The target was PA0015, a protein containing tetratricopeptide repeats (TPRs), and the sequence used here may represent just one domain of it. Its binding site lay across several helices and the adjoining loops, where hydrophobic side chains sat among polar and charged ones.

Target sequence: MMIEGLEKMLAKGVDNALLRFGLGKGYLDAGDAERAAEHLQRCVEQDPKYSAGWKLLGKARQAAGDLAGARQAWEQGLATAATHGDKQAEKEMTVFLRKLDRART

Starting binder, a nanobody of 121 residues: EVQLVESGGGVVQPGGSLRLSCAASGFTSSIYGMYWYRQAAGIERELIASIERLGNTHYVDSVKGRFTISRDNSENTMYLQMNSLRAEDTGLYYCAAMTRDPDSDDVSLYWGQGTLVTVSS

Co-folded model of the target and the binder:
Amino acid sequence: MMIEGLEKMLAKGVDNALLRFGLGKGYLDAGDAERAAEHLQRCVEQDPKYSAGWKLLGKARQAAGDLAGARQAWEQGLATAATHGDKQAEKEMTVFLRKLDRART
Amino acid sequence: EVQLVESGGGVVQPGGSLRLSCAASGFTSSIYGMYWYRQAAGIERELIASIERLGNTHYVDSVKGRFTISRDNSENTMYLQMNSLRAEDTGLYYCAAMTRDPDSDDVSLYWGQGTLVTVSS
Repeated sequence: MMIEGLEKMLAKGVDNALLRFGLGKGYLDAGDAERAAEHLQRCVEQDPKYSAGWKLLGKARQAAGDLAGARQAWEQGLATAATHGDKQAEKEMTVFLRKLDRART
Repeated sequence: EVQLVESGGGVVQPGGSLRLSCAASGFTSSIYGMYWYRQAAGIERELIASIERLGNTHYVDSVKGRFTISRDNSENTMYLQMNSLRAEDTGLYYCAAMTRDPDSDDVSLYWGQGTLVTVSS
């Protein structure tokens, strides 16, 4: 299980953006959107230019019911992806933002 | 085929030095971080040093100041310079690499086979 191994690394003082991303992904898959968002917040703090981190943070916040926070994450991720040429992430987050606007929260 | 191959292990006297290498091959996704783990007889593998995408390094207290992790310019080979070796540094040293699948966002940790370091008086 990736969560258990990554948690052990974190407990031993290893703390980096991809470790946080992996924990975020694992908790989101397990249905714990709040813990996922906490780890992914740390992910983007540690590597703000990691557009995948912003993408997943928005997904975790949306799953936790924080739609304003999801919008903020995807807007930041879109800007980051555009600046660094990540066309796939740019397209994905553009779609997420449009779907969020249509949901009329 | 994804491979991590460690080399440079051996027998050394206390106070001596060794340089371990880890050559990575077959990776199609960028390697975000690389890690050295150590396993002494009868205990679990422990992380001892890391180097990640932005060049950040981390060391556990027991090796800090004695061990130095580095990556080459290609970022396909990682090194561990081990100085001032002690008997308690004896163990099997594993290289690990962390990647993200851009389609699934799954994070994977890949392992080498290990290289043995013996520090004996």

Residues are numbered sequentially along each chain, not by an antibody scheme. Every structure and every change in binding was computed, not measured.

In the starting model, all three of the nanobody's binding loops (CDR1, CDR2 and CDR3) met the target. Each step made one or more substitutions in the working design, meaning the best design up to that point.

Step 1 combined Y35R in CDR1, R53N in CDR2, and D103E and D106Y in CDR3, and the set appeared highly detrimental to predicted binding. Binder Y35 had rested against target M9, while R53 and D106 had formed salt bridges with target D47 and K25, respectively. D103 had no lasting partner. The variant could not be placed reliably on the target. Removing charge pairs while putting an arginine beside a methionine was plausibly costly, but no single substitution could be blamed.

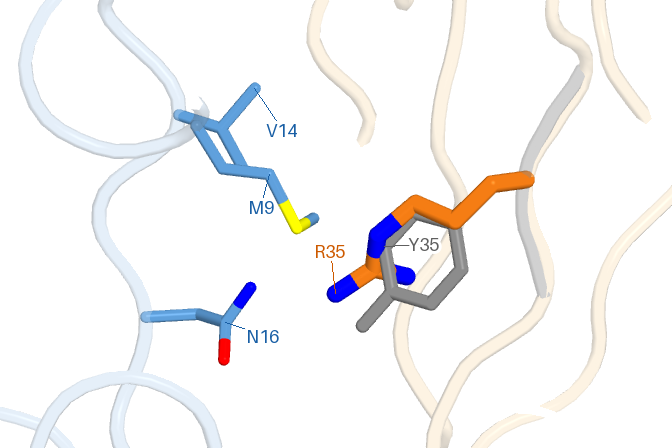
Y35R overlaid on the earlier pose, with the old side chain in gray, the new one in orange, and target M9, V14 and N16 in blue. The close-ups each come from a single predicted structure, whose polar contacts are dashed; the text goes by what most predictions agree on, which may be fewer bonds.

In step 2, S50I in CDR2 produced much looser predicted binding than the working design showed. The serine had only grazed target V14, and the isoleucine variant had no dependable bound structure. Although isoleucine might seem a natural neighbour for valine, there may have been too little room for its branched side chain.

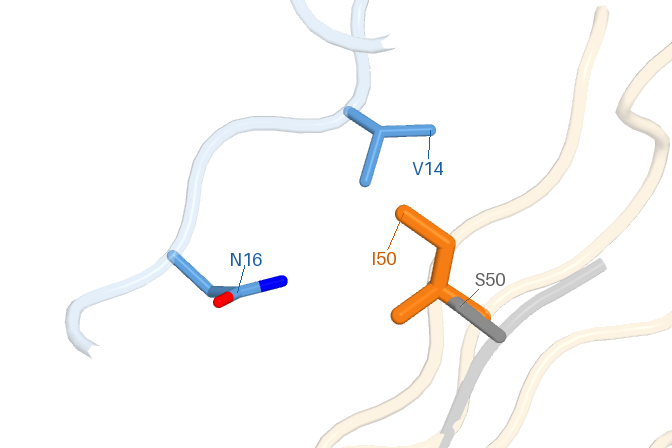
S50I overlaid on the earlier pose, near target V14 and N16.

Step 3 joined R53N to M98W, P102I and V107L in CDR3, and affinity was estimated to be far below that of the working design. Binder M98 had lain against target M9 and L18, and binder V107 against target L18, F21 and G22, whereas P102 had made no consistent contact. No convincing complex emerged. Larger side chains may have crowded this hydrophobic patch, though the loss of R53's salt bridge to target D47 was another possible cause.

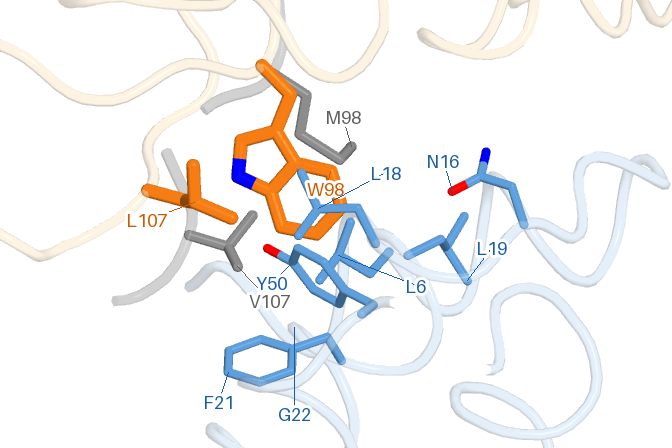
M98W and V107L overlaid on the earlier pose, among target residues including L18, L19, F21 and G22.

Step 4 made S29F in CDR1, giving what was, by the model's reckoning, a much weaker binder than the working design. S29 had not steadily touched the target, and the variant's placement was uncertain, so the contacts did not explain the result.

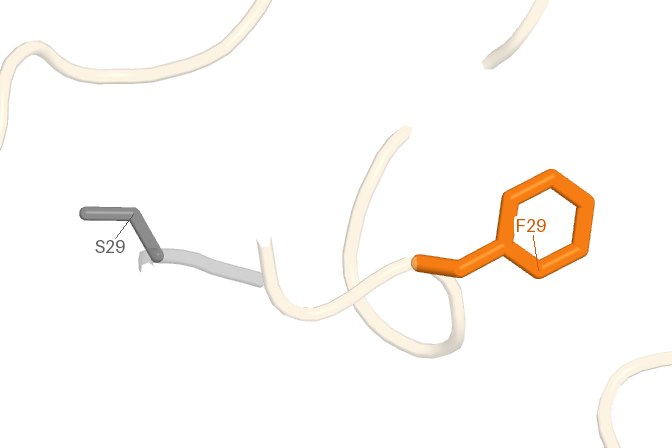
S29F overlaid on the earlier pose, with no target residue close enough to draw.

When R100M was made in CDR3 in step 5, the nanobody was expected to bind far worse. The arginine had leaned on target F21 and hydrogen-bonded to target Y50. No trustworthy arrangement was found with methionine, which offers a long nonpolar chain but lacks arginine's hydrogen-bond donors. This suggested that the polar tip mattered.

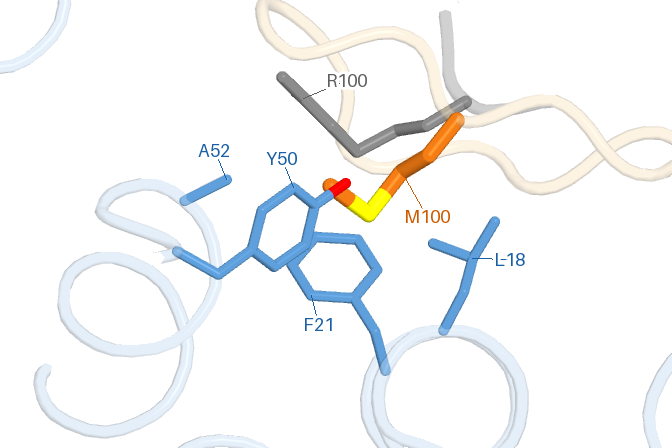
R100M overlaid on the earlier pose, near target L18, F21, Y50 and A52.

Step 6 brought together Y32S, E52D, R53S and D106N, which appeared detrimental to modelled binding. Binder Y32 in CDR1 had covered target A17 and L18 and hydrogen-bonded to target D47. Binder E52 in CDR2 had touched and hydrogen-bonded to target N16. The other two substitutions removed the charges paired with target D47 and K25. With all three loops altered and no reliable structure, the individual effects could not be separated.

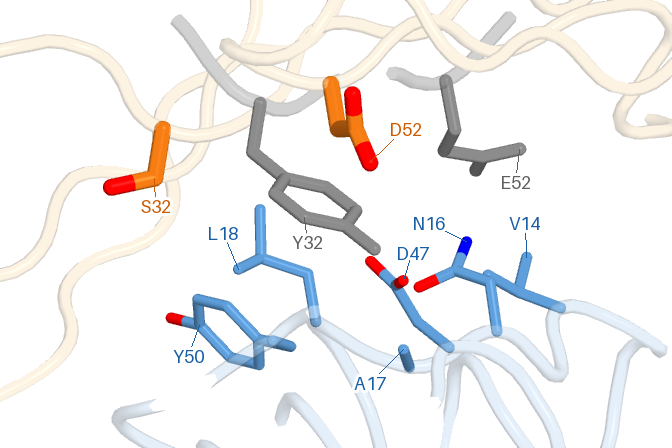
Y32S and E52D with target V14, N16, A17, L18, D47 and Y50.

In step 7, Y32S alone produced looser computed binding than the working design showed. Serine still reached target L18 but lost the contact with A17 and the hydrogen bond to D47. Elsewhere, binder Y37 came to rest on target M9, and binder V107 parted from target L18. Serine has a hydroxyl, as tyrosine does, but probably held it too close to the backbone to reach the same partner.

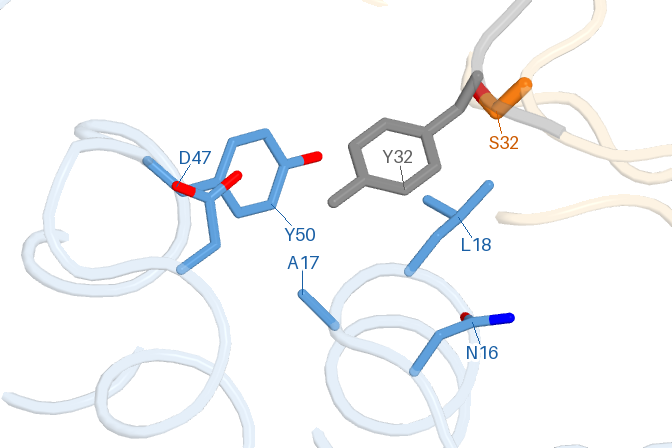
Y32S with target N16, A17, L18, D47 and Y50.

Step 8 made Y35W, and the variant's affinity was estimated to be much lower than that of the working design. Tyrosine had contacted target M9, but the tryptophan variant could not be positioned with confidence. Since both residues are aromatic, the bulk of the double ring was a likely problem.

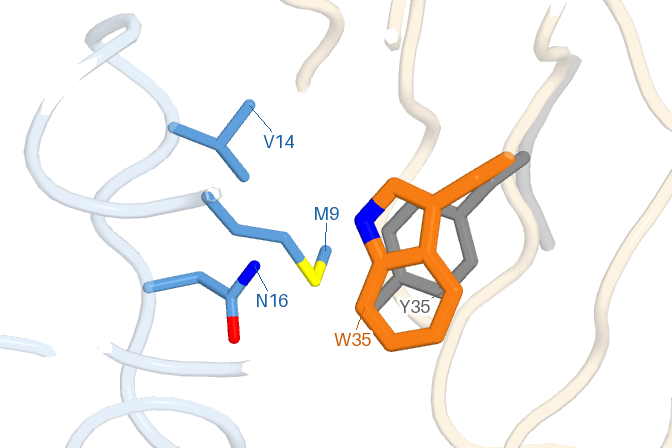
Y35W overlaid on the earlier pose, near target M9, V14 and N16.

Step 9 combined Y32R, Y35F, S50T and V107T, which the model rated a far weaker binder than the working design. Its bound structure was unresolved. Y32R replaced the ring lying over target A17 and L18 with a flexible, charged chain, and V107T added a hydroxyl where valine had met target L18, F21 and G22. Either could have hurt, as could the subtler substitutions beside target M9 and V14.

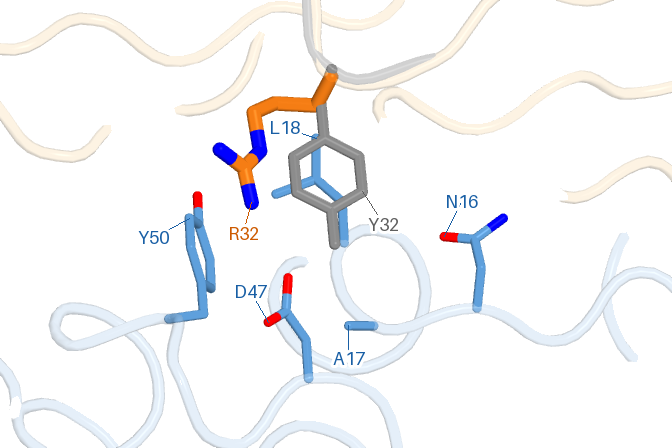
Y32R overlaid on the earlier pose, near target A17, L18, D47 and Y50.

In step 10, Y32V appeared strongly detrimental to predicted binding, and no credible complex was obtained. Valine could not supply tyrosine's hydrogen bond to target D47 and was probably too short to cover target A17 and L18 in the same way. The contacts did not show why it fared worse than serine.

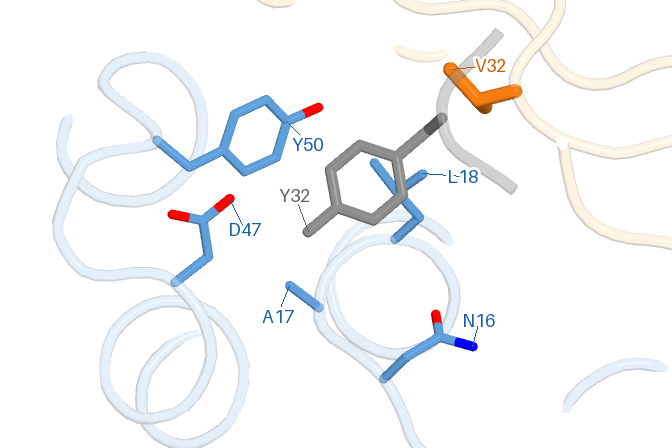
Y32V with target N16, A17, L18, D47 and Y50.

In step 11, R100K produced far looser modelled binding than the working design showed. Lysine preserved the positive charge beside target F21 and Y50, yet the variant had no well-defined placement. Together with R100M, this suggested that neither length nor charge was enough, and that arginine's flat, hydrogen-bonding guanidinium group suited these aromatic neighbours.

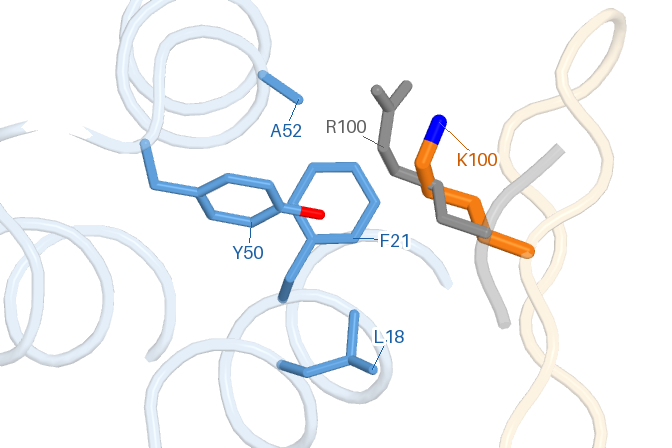
R100K with target L18, F21, Y50 and A52.

Step 12 made E52L, for which affinity was estimated to fall well below that of the working design. Glutamate had hydrogen-bonded to target N16, something a leucine side chain cannot do. The new contacts were uncertain, but a nonpolar group may have left that polar target residue without a partner.

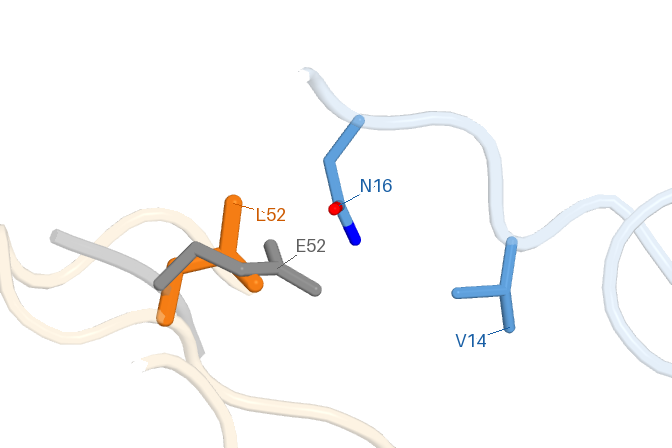
E52L with target V14 and N16.

Step 13 combined G33T, H58F, D103L and S104T, and by the model's reckoning the variant was a stronger binder than the working design. In CDR2, H58 had contacted target G13, while F58 extended across both G13 and V14. In CDR1, T33 brushed target N16, where glycine had made no lasting contact. In CDR3, position 103 still had no steady partner, and T104 skimmed target K25 as serine had. Broader hydrophobic contact from F58 was a plausible explanation, but no variant isolated it. All four substitutions were carried into the working design.

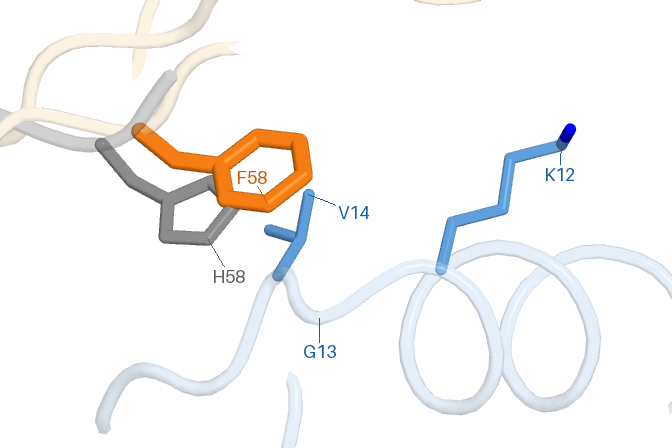
H58F with target K12, G13 and V14.

With Y35T, S50T, E52N and T104Y made in step 14, the nanobody was expected to bind much worse than the new working design. Beforehand, binder Y35 had met target M9, E52 had met target N16, T104 had lightly touched target K25, and S50 had lacked a consistent partner. The variant gave no dependable structure. Losing the acid at position 52 was one possible cause among several.

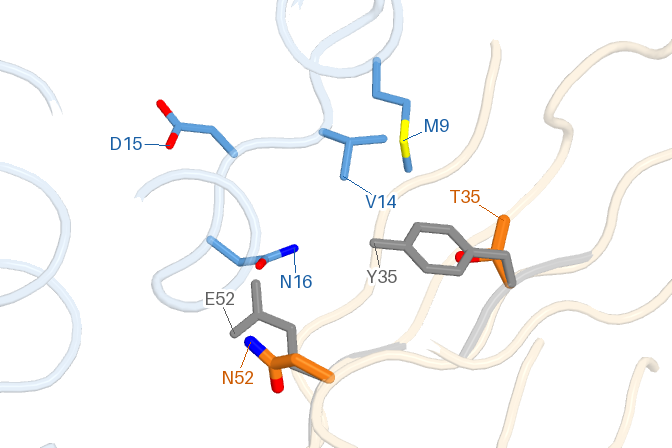
Y35T and E52N overlaid on the earlier pose, near target M9, V14, D15 and N16.

In step 15, M98I appeared very detrimental to computed binding. Methionine had nestled against target M9 and L18, whereas the isoleucine variant could not be seated convincingly. Isoleucine is also hydrophobic, but it is shorter and branches near the backbone. The patch seemed to favor a slender, flexible chain, a reading consistent with the earlier variant containing M98W.

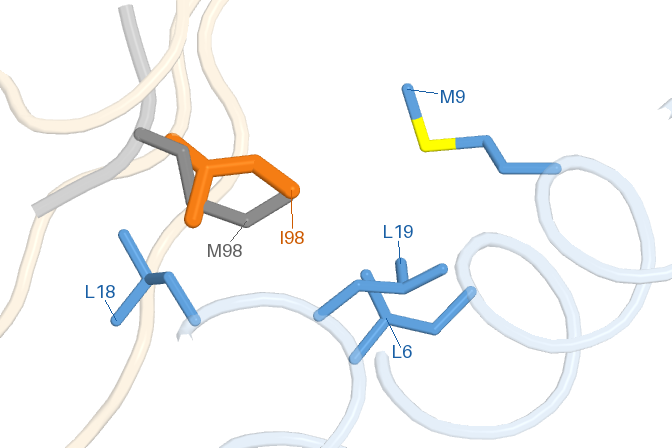
M98I with target L6, M9, L18 and L19.

In step 16, Y35L produced much tighter predicted binding than the working design showed. Leucine only brushed target M9, and the contacts of binder L47 with target V14 and binder V107 with target F21 disappeared. In exchange, binder Y32 reached target Y50, and binder T33 and E52 both gained hydrogen bonds to target N16. A smaller hydrophobic residue may have let its neighbours settle more favorably, which also fitted the result with tryptophan. Threonine was smaller too, but it was polar and had been tried only alongside other substitutions. Y35L was kept.

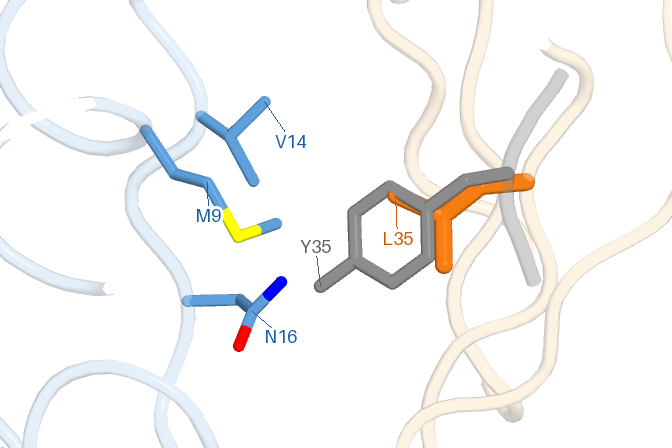
Y35L with target M9, V14 and N16.

Step 17 made Y32S in this new background, and affinity was estimated to be lower than that of the working design. Tyrosine had by now contacted target N16, A17, L18 and Y50 and hydrogen-bonded to D47, while serine retained only L18. New contacts from binder L47 to target K12 and binder L109 to target M9 apparently did not compensate, so Y32 stayed.

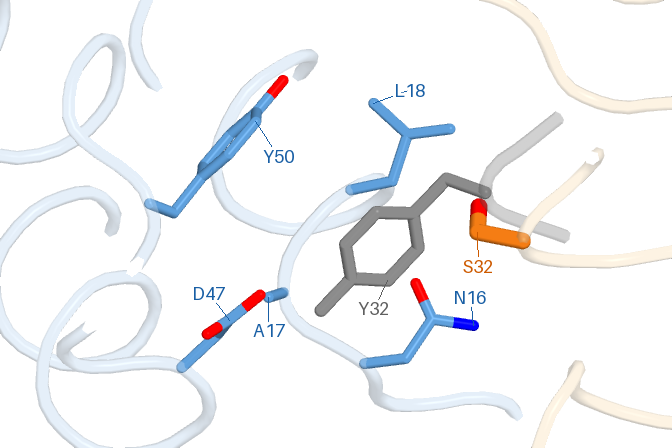
Y32S beside target N16, A17, L18, D47 and Y50.

Step 18 made E52D, which the model judged a stronger binder than the working design. Aspartate stayed against target N16, although the hydrogen bonds to N16 from binder positions 52 and 33 were lost. Meanwhile, binder L54 gained a contact with target D47. The shorter acid may have allowed CDR2 to fit more closely, but the contacts explained the gain only in part. E52D was carried forward. Its presence in the unfavorable set of step 6 showed how little a combined result can say about one substitution.

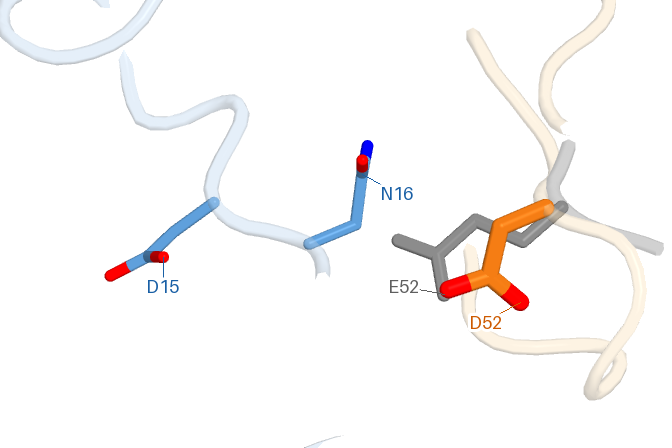
E52D with target D15 and N16.

When D52N was made in step 19, the nanobody was predicted to bind far worse. Aspartate had lain against target N16, and the asparagine variant had no reliable placement. The two residues are almost the same size, so the result pointed to the charge or hydrogen-bond acceptors of the carboxylate, in keeping with E52L. D52 was retained.

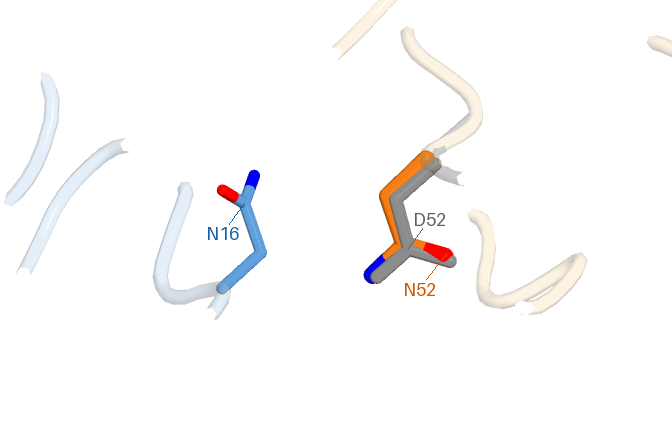
D52N overlaid on the earlier pose, near target N16.

The best design overall was the variant from step 18, which carried G33T, Y35L, E52D, H58F, D103L and S104T. It was predicted to bind far better than the start, and its interface was modelled with confidence.

Its sequence: EVQLVESGGGVVQPGGSLRLSCAASGFTSSIYTMLWYRQAAGIERELIASIDRLGNTFYVDSVKGRFTISRDNSENTMYLQMNSLRAEDTGLYYCAAMTRDPLTDDVSLYWGQGTLVTVSS

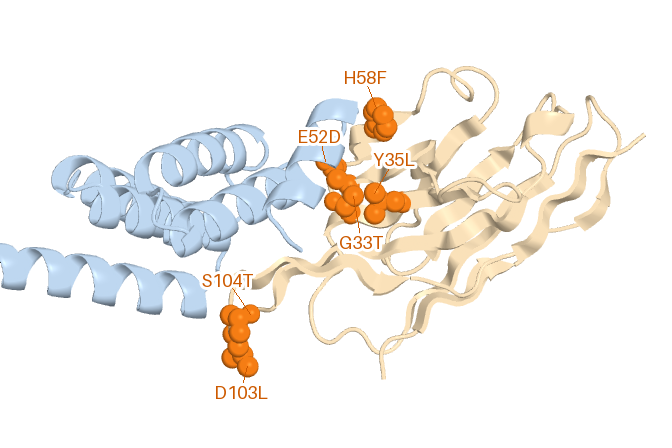
The whole final complex, with the target in pale blue, the binder in pale orange, and side chains that differ from the start as orange spheres.

Taken together, the predictions favored a binder that covered the hydrophobic surface around target L18 and matched the polar groups at its edge. Single substitutions gave the clearest support to tyrosine at binder position 32, spanning target A17, L18 and Y50 while hydrogen-bonding to D47, to methionine at 98 against target M9, L18 and L19, and to arginine at 100 beside target F21 and Y50. They also favored leucine over a large aromatic residue at binder position 35, and an acid at 52, preferably aspartate, facing target N16.

Other features of the modelled interface were never varied alone and were therefore less certain. Binder F58 covered target K12, G13 and V14, and binder V107 met target L18 and G22 while forming a backbone hydrogen bond with target M1. Binder R53, D105 and D106 formed salt bridges with target D47, K55 and K25, respectively.

The predictions argued against bulky replacements at binder positions 29, 35 and 50, a small residue at 32, a neutral one at 52, and even the seemingly conservative isoleucine at 98 or lysine at 100. They favored side chains whose shape and polar groups suited each spot, and added hydrophobicity alone was no guide to better predicted binding.